# Reshaping a minibinder for a RiboL-PSP-HEPN protein

The starting design is a 71-residue minibinder that lays its first helix across a mostly helical surface of its target, a RiboL-PSP-HEPN domain-containing protein from Azospirillaceae. All structures and binding effects here are computed predictions, not measurements.

Target sequence: MTLFTDILLAHATADQVMFDHIRQALDAGDDTRLQELNLMSEVNDNAYCFLLFARFEAAIKARSQQVISAMRCQAQGPERRAWDVVSHDGLYFLNHVALLTDKGGSDYRDIQELYKDRNAIAHGRFAETKPNVPAIAAKLSGILSRLEGIP

Starting binder: VSENMSPKNKKELRRLERLRELKLEHTQAQIQYEEGLEEIARTGSDKLAELNAYYEAEFAEIEKEEAEAND

Backbone model:
Amino acid sequence: MTLFTDILLAHATADQVMFDHIRQALDAGDDTRLQELNLMSEVNDNAYCFLLFARFEAAIKARSQQVISAMRCQAQGPERRAWDVVSHDGLYFLNHVALLTDKGGSDYRDIQELYKDRNAIAHGRFAETKPNVPAIAAKLSGILSRLEGIP
Amino acid sequence: VSENMSPKNKKELRRLERLRELKLEHTQAQIQYEEGLEEIARTGSDKLAELNAYYEAEFAEIEKEEAEAND
């Protein structure tokens, strides 16, 4: 089961269609249409960036829940009660990330920065720079391969 | 047709085509990576299932021999 393959295939198809239209506008010298297409291209890349991050969030949460379950099974007394609180009350996303990464490390900071873009998109804005969808997928895959807390 | 395109637009098109090609290569590499990871996981799971079945059969035979020895 591949995490990003279907998203990447869909994005590549849409990106090809967008490129074909942009080529036509450039050939025609249609600057108004080109501006419209550039905006549509940016909307498209932001949408796929959001989808990639949604899959990443689900993977992070699943890994974090595995850690929480393992710790609850191993712990006793006050430690178990602390893990029971974590399990029952739930965690915000960056708390899940902090469980699986070194909070002082570069992976945590990279996730924080990408999460800022995800939140911008969720509030109807664009990422600060136009997302490079396959590069973002590669970065998120790398982070997932380095996650801590689970053997 | 592209011969009638302004020099500015021809330069922009070449830039966009190169970017498109690089993105496609990156996409293909990422997909190949993910498919490779899935193949490794599937192969490992198959091997573990084979080992578990073997050991389960061996333990059952040991229990059978112990029961016969106690008769």

The binder's opening loop rests by target Leu26 and Asp27. Along the helix, binder Leu13 and Arg20 lie against target Phe19, binder Lys23 pairs with target Asp15, and binder Glu34 reaches the target's N-terminus.

Each mutant is made from the current lead, the best design so far, and compared with it. Its replacements carry forward only if it takes the lead.

## Around target Phe19 and Asp15

Problem: Do Leu13Tyr and Lys23Phe together tend to improve or spoil binding?

Solution: They are predicted to spoil it. Binder Leu13 nestles against target Phe19, Arg23 and Leu26, while binder Lys23 forms a salt bridge with target Asp15 and touches target Pro134. The mutant cannot be placed reliably, so its contacts are unknown. Crowding by tyrosine or loss of the charge pair could be responsible.

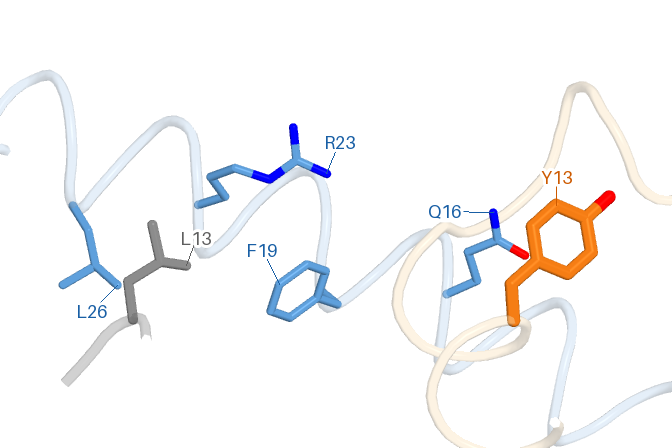
Leu13Tyr, laid onto the earlier pose near target Gln16, Phe19, Arg23 and Leu26, with the old side chain gray, the new one orange and target residues blue. Dashes in these pictures mark polar contacts in a single prediction; a bond that most other predictions lack is treated as absent in the text.

Problem: Is Arg20Gln bad news for binding?

Solution: No, the prediction is good news, and this mutant becomes the current lead. Binder Arg20 only leans on target Phe19. Glutamine keeps that contact and adds hydrogen bonds to target Asp15 and Gln16, probably because its shorter side chain puts an amide, both donor and acceptor, within their reach. Binder Glu38 also gains contact with target Thr2.

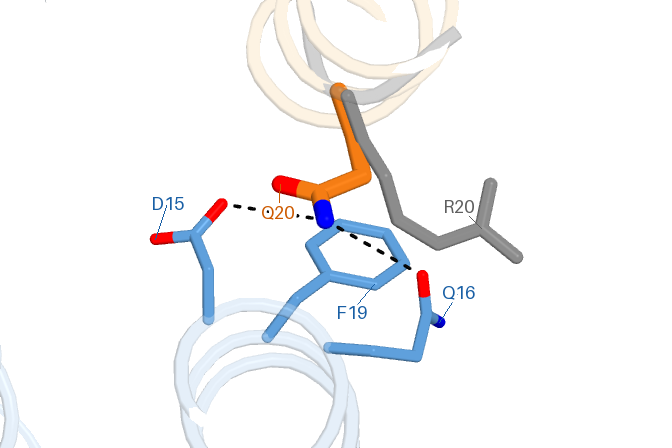
Arg20Gln beside target Asp15, Gln16 and Phe19.

## The binder's second helix

Problem: What's the binding verdict on Leu48Lys with Glu61Lys?

Solution: Favorable: stronger predicted binding, and both replacements are kept. Neither position holds a steady contact with the target before or after, so contacts do not explain the gain, and neither lysine can be credited alone.

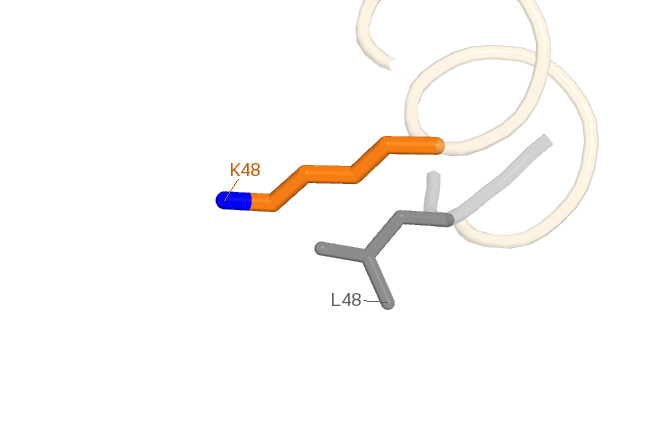
Leu48Lys, with no target residue near enough to draw.

## The target's N-terminus and the stretch around Ala138

Problem: Does Glu34Tyr tend to improve or spoil binding?

Solution: It is predicted to improve it, and Tyr34 joins the current lead. The glutamate hydrogen-bonds to target Thr2, Thr5 and Ser141 and to nearby backbone. Tyrosine instead rests against target Thr2, Phe4 and Ser141, keeping a hydrogen bond to the serine. Binder Ile31 leaves target Leu8, but binder Phe59 now meets target Ala138 and binder Glu66 hydrogen-bonds to target Asn132. The ring may seat the binder so that its second helix can contribute.

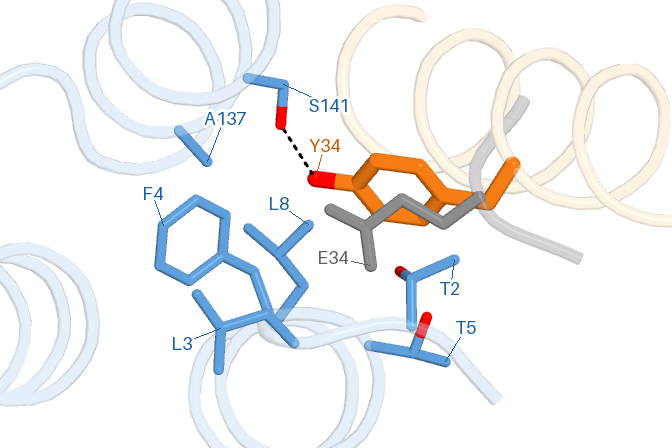
Glu34Tyr among target Thr2, Phe4, Thr5, Leu8 and Ser141.

Problem: Is His26Phe bad news for binding?

Solution: Yes, binding is predicted to weaken. Phenylalanine keeps histidine's contacts with target Pro134 and Ala135 and adds target Ala138. However, binder Gln30 trades its hydrogen bond to target Ser141 for bonds to the target backbone, and binder Glu66 loses target Asn132. These shifts may outweigh the extra nonpolar contact.

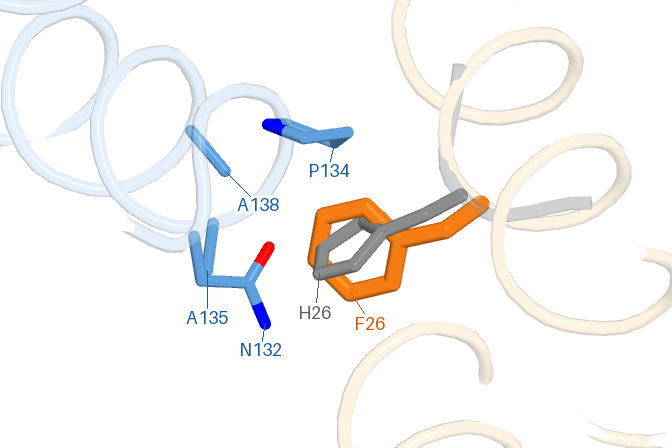
His26Phe beside target Asn132, Pro134, Ala135 and Ala138.

Problem: What's the verdict on Ala41Lys?

Solution: Unfavorable: weaker modelled binding. Neither side chain steadily touches the target, so the effect is probably indirect. Binder Tyr34 loses target Phe4, binder Phe59 loses target Ala138, and binder Gln30 again switches from target Ser141 to the backbone.

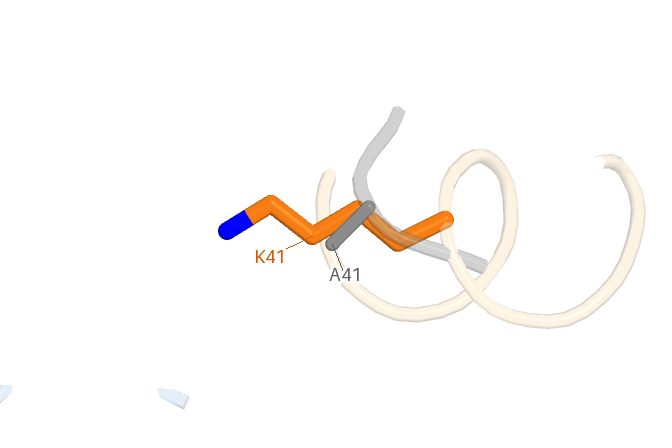
Ala41Lys, with no target residue close enough to show.

Problem: Does His26Phe paired with Glu63Leu improve or spoil binding?

Solution: The pair improves predicted binding, and both enter the current lead. Binder Phe26 again covers target Pro134, Ala135 and Ala138, and binder Gln30 again loses target Ser141, but binder Glu66 keeps its hydrogen bond. Binder Glu63 only grazes target Ala135, and leucine just brushes that residue and target Asn132.

Since His26Phe alone loses to the same lead, Glu63Leu makes the difference, at least alongside Phe26. A nonpolar neighbor may suit the ring better than a carboxylate does.

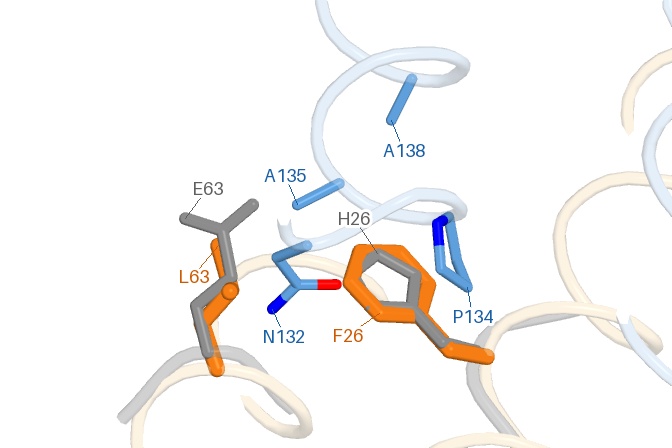
His26Phe and Glu63Leu near target Asn132, Pro134, Ala135 and Ala138.

Problem: Is Tyr34Glu with Ala41Lys bad news for binding?

Solution: Yes, predicted binding is far weaker. In the current lead, Tyr34 lies against target Phe4, Leu8 and Ser141. Glutamate restores hydrogen bonds at the target's N-terminus, and binder Lys41 forms a salt bridge with target Glu148. Yet binder Glu56, Phe59 and Glu66, all on the second helix, lose target Arg146, Ala138 and Asn132, respectively. This pair cannot show which replacement is to blame.

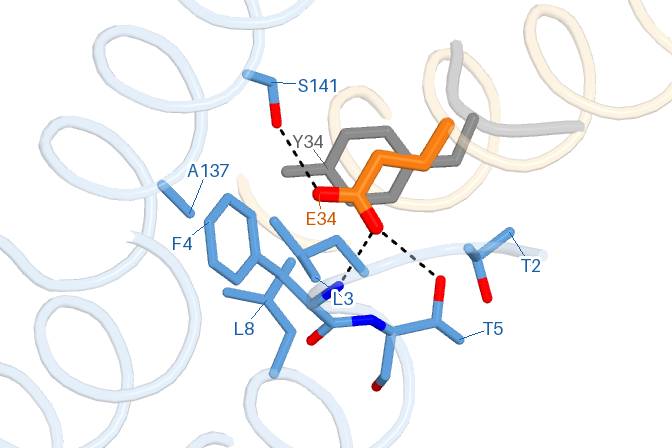
Tyr34Glu near target Thr2, Phe4, Thr5, Leu8 and Ser141.

Problem: What's the binding verdict on Tyr34Phe?

Solution: Unfavorable: much weaker computed binding. Without its hydroxyl, the ring leaves target Phe4, Leu8 and Ser141 and merely skims target Thr2. The same second-helix contacts disappear. The hydroxyl may help position the ring, although it shows no steady hydrogen bond in the current lead.

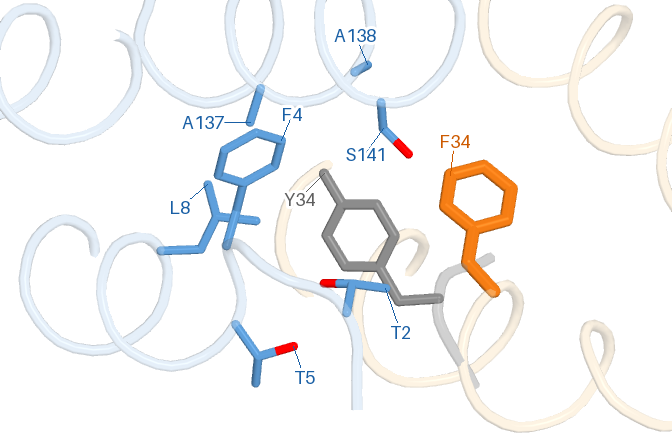
Tyr34Phe with target Thr2, Phe4, Leu8 and Ser141.

Problem: Does Tyr34Glu alone tend to improve or spoil binding?

Solution: It is expected to spoil it badly. Glutamate touches target Thr2 and Phe4 and hydrogen-bonds to target Thr5 and the adjoining backbone, while binder Gln30 regains target Ser141. But binder Glu56, Phe59 and Glu66 again lose their partners. Extra hydrogen bonds apparently cannot replace tyrosine's packing and the seating that accompanies it.

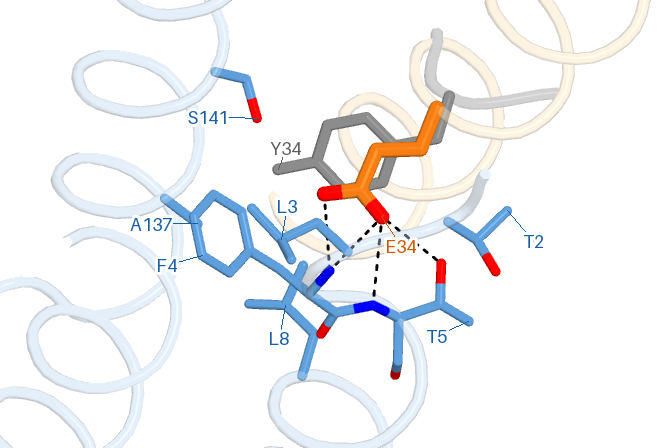
Tyr34Glu beside target Thr2, Leu3, Phe4 and Thr5.

Problem: Is Tyr34Glu combined with Ile40Val bad news?

Solution: Yes, modelled binding falls sharply. Glutamate again exchanges the ring's packing for hydrogen bonds around target Thr2 and Thr5, with the same second-helix losses. Binder position 40 has no steady target contact either way. Tyr34Glu alone causes a large drop, so valine's share is unclear.

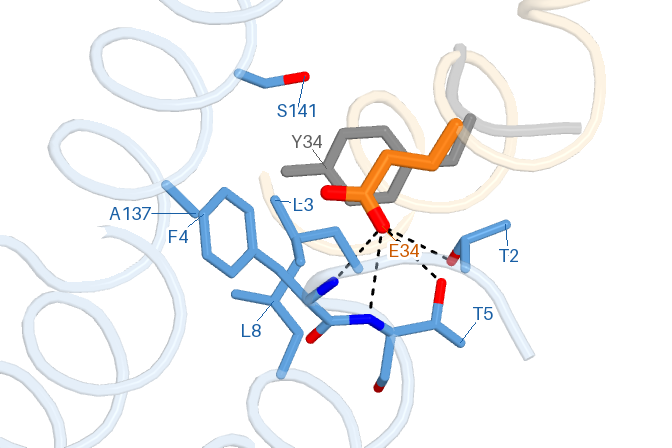
Tyr34Glu among target Thr2, Phe4, Thr5 and Ser141.

## The margins of the interface

Problem: What's the verdict on Gln32Glu with Ala41Lys?

Solution: Unfavorable: far weaker predicted binding. Neither position has a lasting target contact, before or after. Even so, binder Tyr34 slips off target Phe4 and Leu8, and binder Glu56 loses its salt bridge to target Arg146, suggesting a shifted pose.

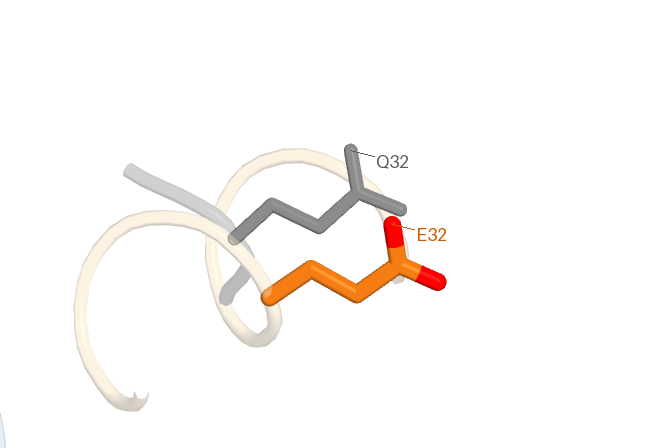
Gln32Glu, with no target residue within drawing range.

Problem: Do Leu24Lys and Ala41Lys improve or spoil binding?

Solution: They are predicted to spoil it severely. Binder Lys24 gains a hydrogen bond to target Gln16 where leucine has no steady partner, and position 41 remains unengaged. The new bond seems too little to offset the same losses at binder Tyr34 and Glu56.

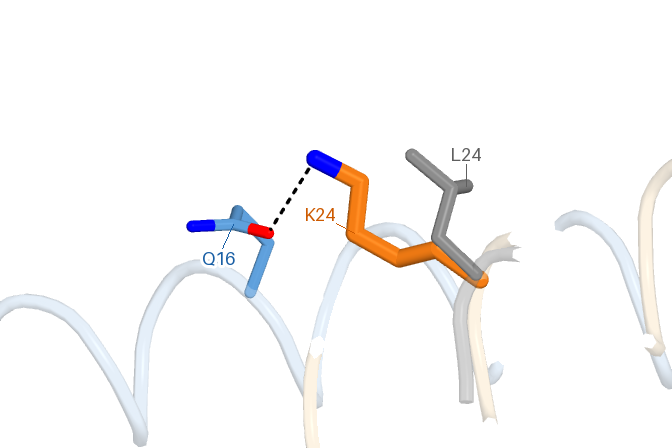
Leu24Lys beside target Gln16.

Problem: Is Ala41Lys by itself bad news for the current lead?

Solution: Yes, computed binding is much weaker. Like alanine, lysine finds no steady partner, yet binder Tyr34 and Glu56 lose the same contacts again. This replacement could therefore account for the two preceding results without help from its companions, though the contacts do not reveal how it acts.

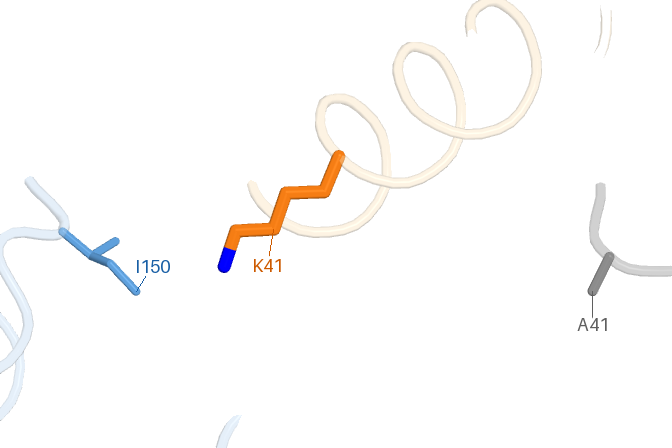
Ala41Lys near target Ile150, with the old binder laid onto the new pose.

Problem: What's the binding verdict on Val1Met with Tyr34Glu?

Solution: Unfavorable: far weaker expected binding. Methionine gives up valine's contact with target Asp27. Glutamate settles against target Leu3 and Phe4 and hydrogen-bonds around target Thr5, with its usual second-helix losses. Tyr34Glu could explain the drop, leaving methionine's effect uncertain.

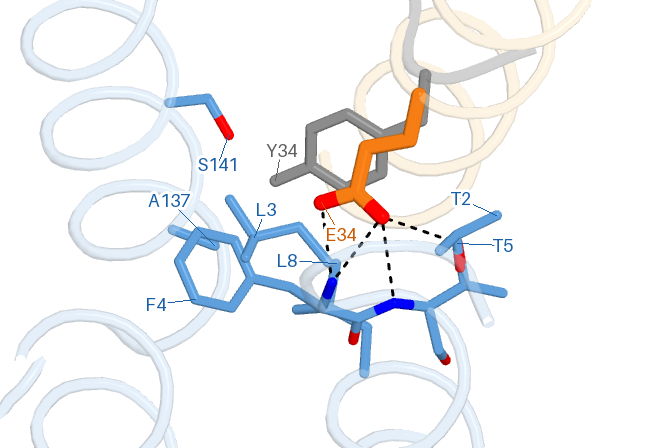
Tyr34Glu with target Leu3, Phe4, Thr5 and Leu8.

Problem: Does Ile40Val alone tend to improve or spoil binding?

Solution: It greatly spoils predicted binding. Neither residue steadily contacts the target, but binder Tyr34 loses target Phe4 and Leu8, and binder Glu56 loses target Arg146, while binder Lys48 gains a hydrogen bond to target Ser141. Isoleucine's extra carbon may support the binder's own packing, something the target contacts cannot confirm.

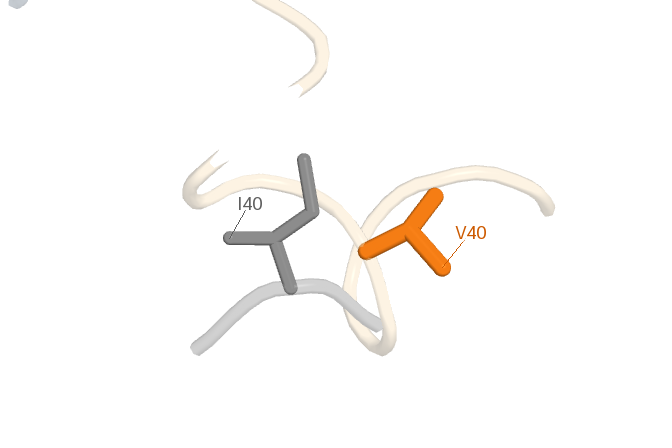
Ile40Val, with no target residue near enough to appear.

## The loop beside target Leu26 and Asp27

Problem: Is Val1Arg bad news for binding?

Solution: No, it is predicted to be neither good nor bad, and Val1 stays. Valine rests on target Asp27, whereas arginine hardly reaches it and forms no salt bridge. A chain end may be too mobile to hold opposite charges together.

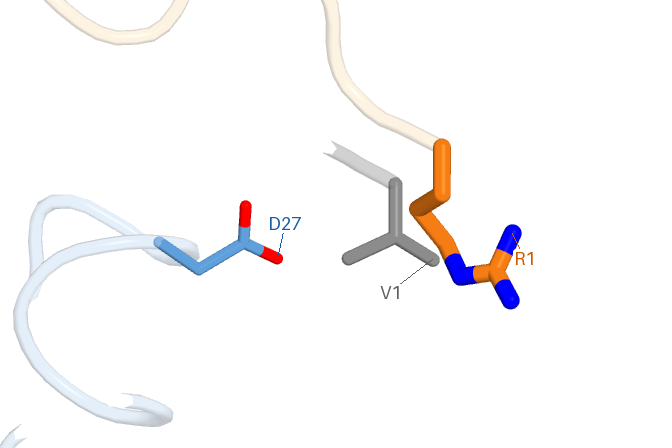
Val1Arg beside target Asp27.

Problem: What's the verdict on Met5His?

Solution: Unfavorable: weaker predicted binding. Methionine lies across target Leu26 and Asp27, but histidine keeps no steady contact. Binder Leu13 also loses target Phe19, and binder Lys23 approaches the like-charged target Lys130. A flexible, nonpolar chain probably fits here better than a polar ring.

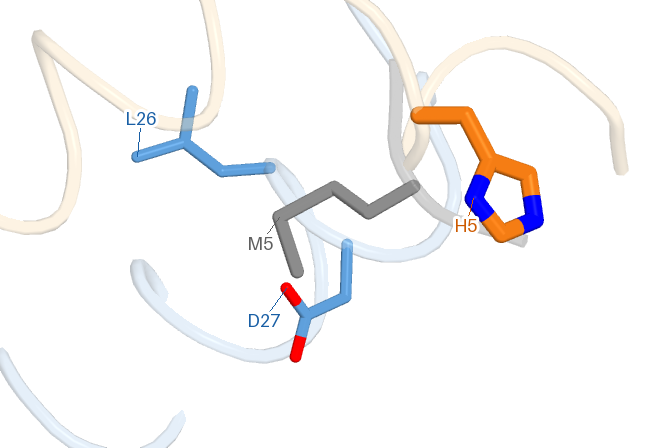
Met5His near target Leu26 and Asp27.

## The whole interface

The best design overall carries Arg20Gln, His26Phe, Glu34Tyr, Leu48Lys, Glu61Lys and Glu63Leu. It is predicted to bind far better than the start, with a confidently modelled interface.

Final binder: VSENMSPKNKKELRRLERLQELKLEFTQAQIQYYEGLEEIARTGSDKKAELNAYYEAEFAKILKEEAEAND

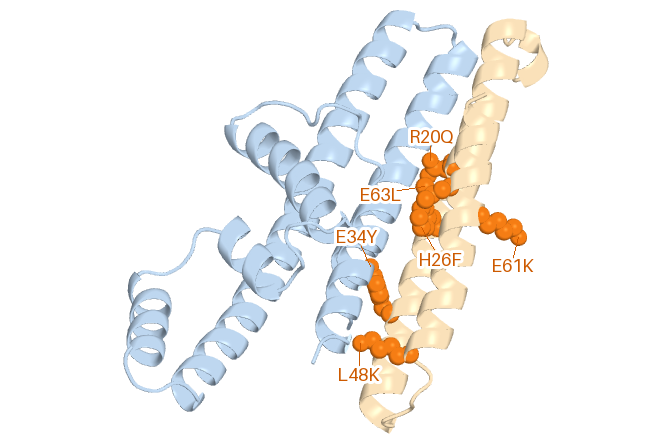
The final complex, with the target pale blue, the binder pale orange and side chains that differ from the start as orange spheres.

The predictions favor a first helix that combines nonpolar packing with well-placed polar groups. Binder Met5 and Leu13 cover the patch around target Leu26 and Phe19. The amide of binder Gln20 bonds to target Asp15 and Gln16, and binder Lys23 supplies a positive partner for that aspartate. Binder position 34 prefers tyrosine against target Phe4, Leu8 and Ser141. Phenylalanine at binder position 26 suits the surface around target Pro134, but is favored only together with binder Leu63.

The second helix adds contacts that were not tested individually: binder Lys48 and Glu56 pair with target Glu148 and Arg146, binder Asn52 and Glu66 hydrogen-bond to target Ser145 and Asn132, and binder Phe59 covers target Ala138.

On the binder, the predictions argue against glutamate or phenylalanine at 34, histidine at 5, and Leu13Tyr combined with Lys23Phe. They also favor keeping Ile40 over valine and Ala41 over lysine, even though neither retained residue steadily touches the target.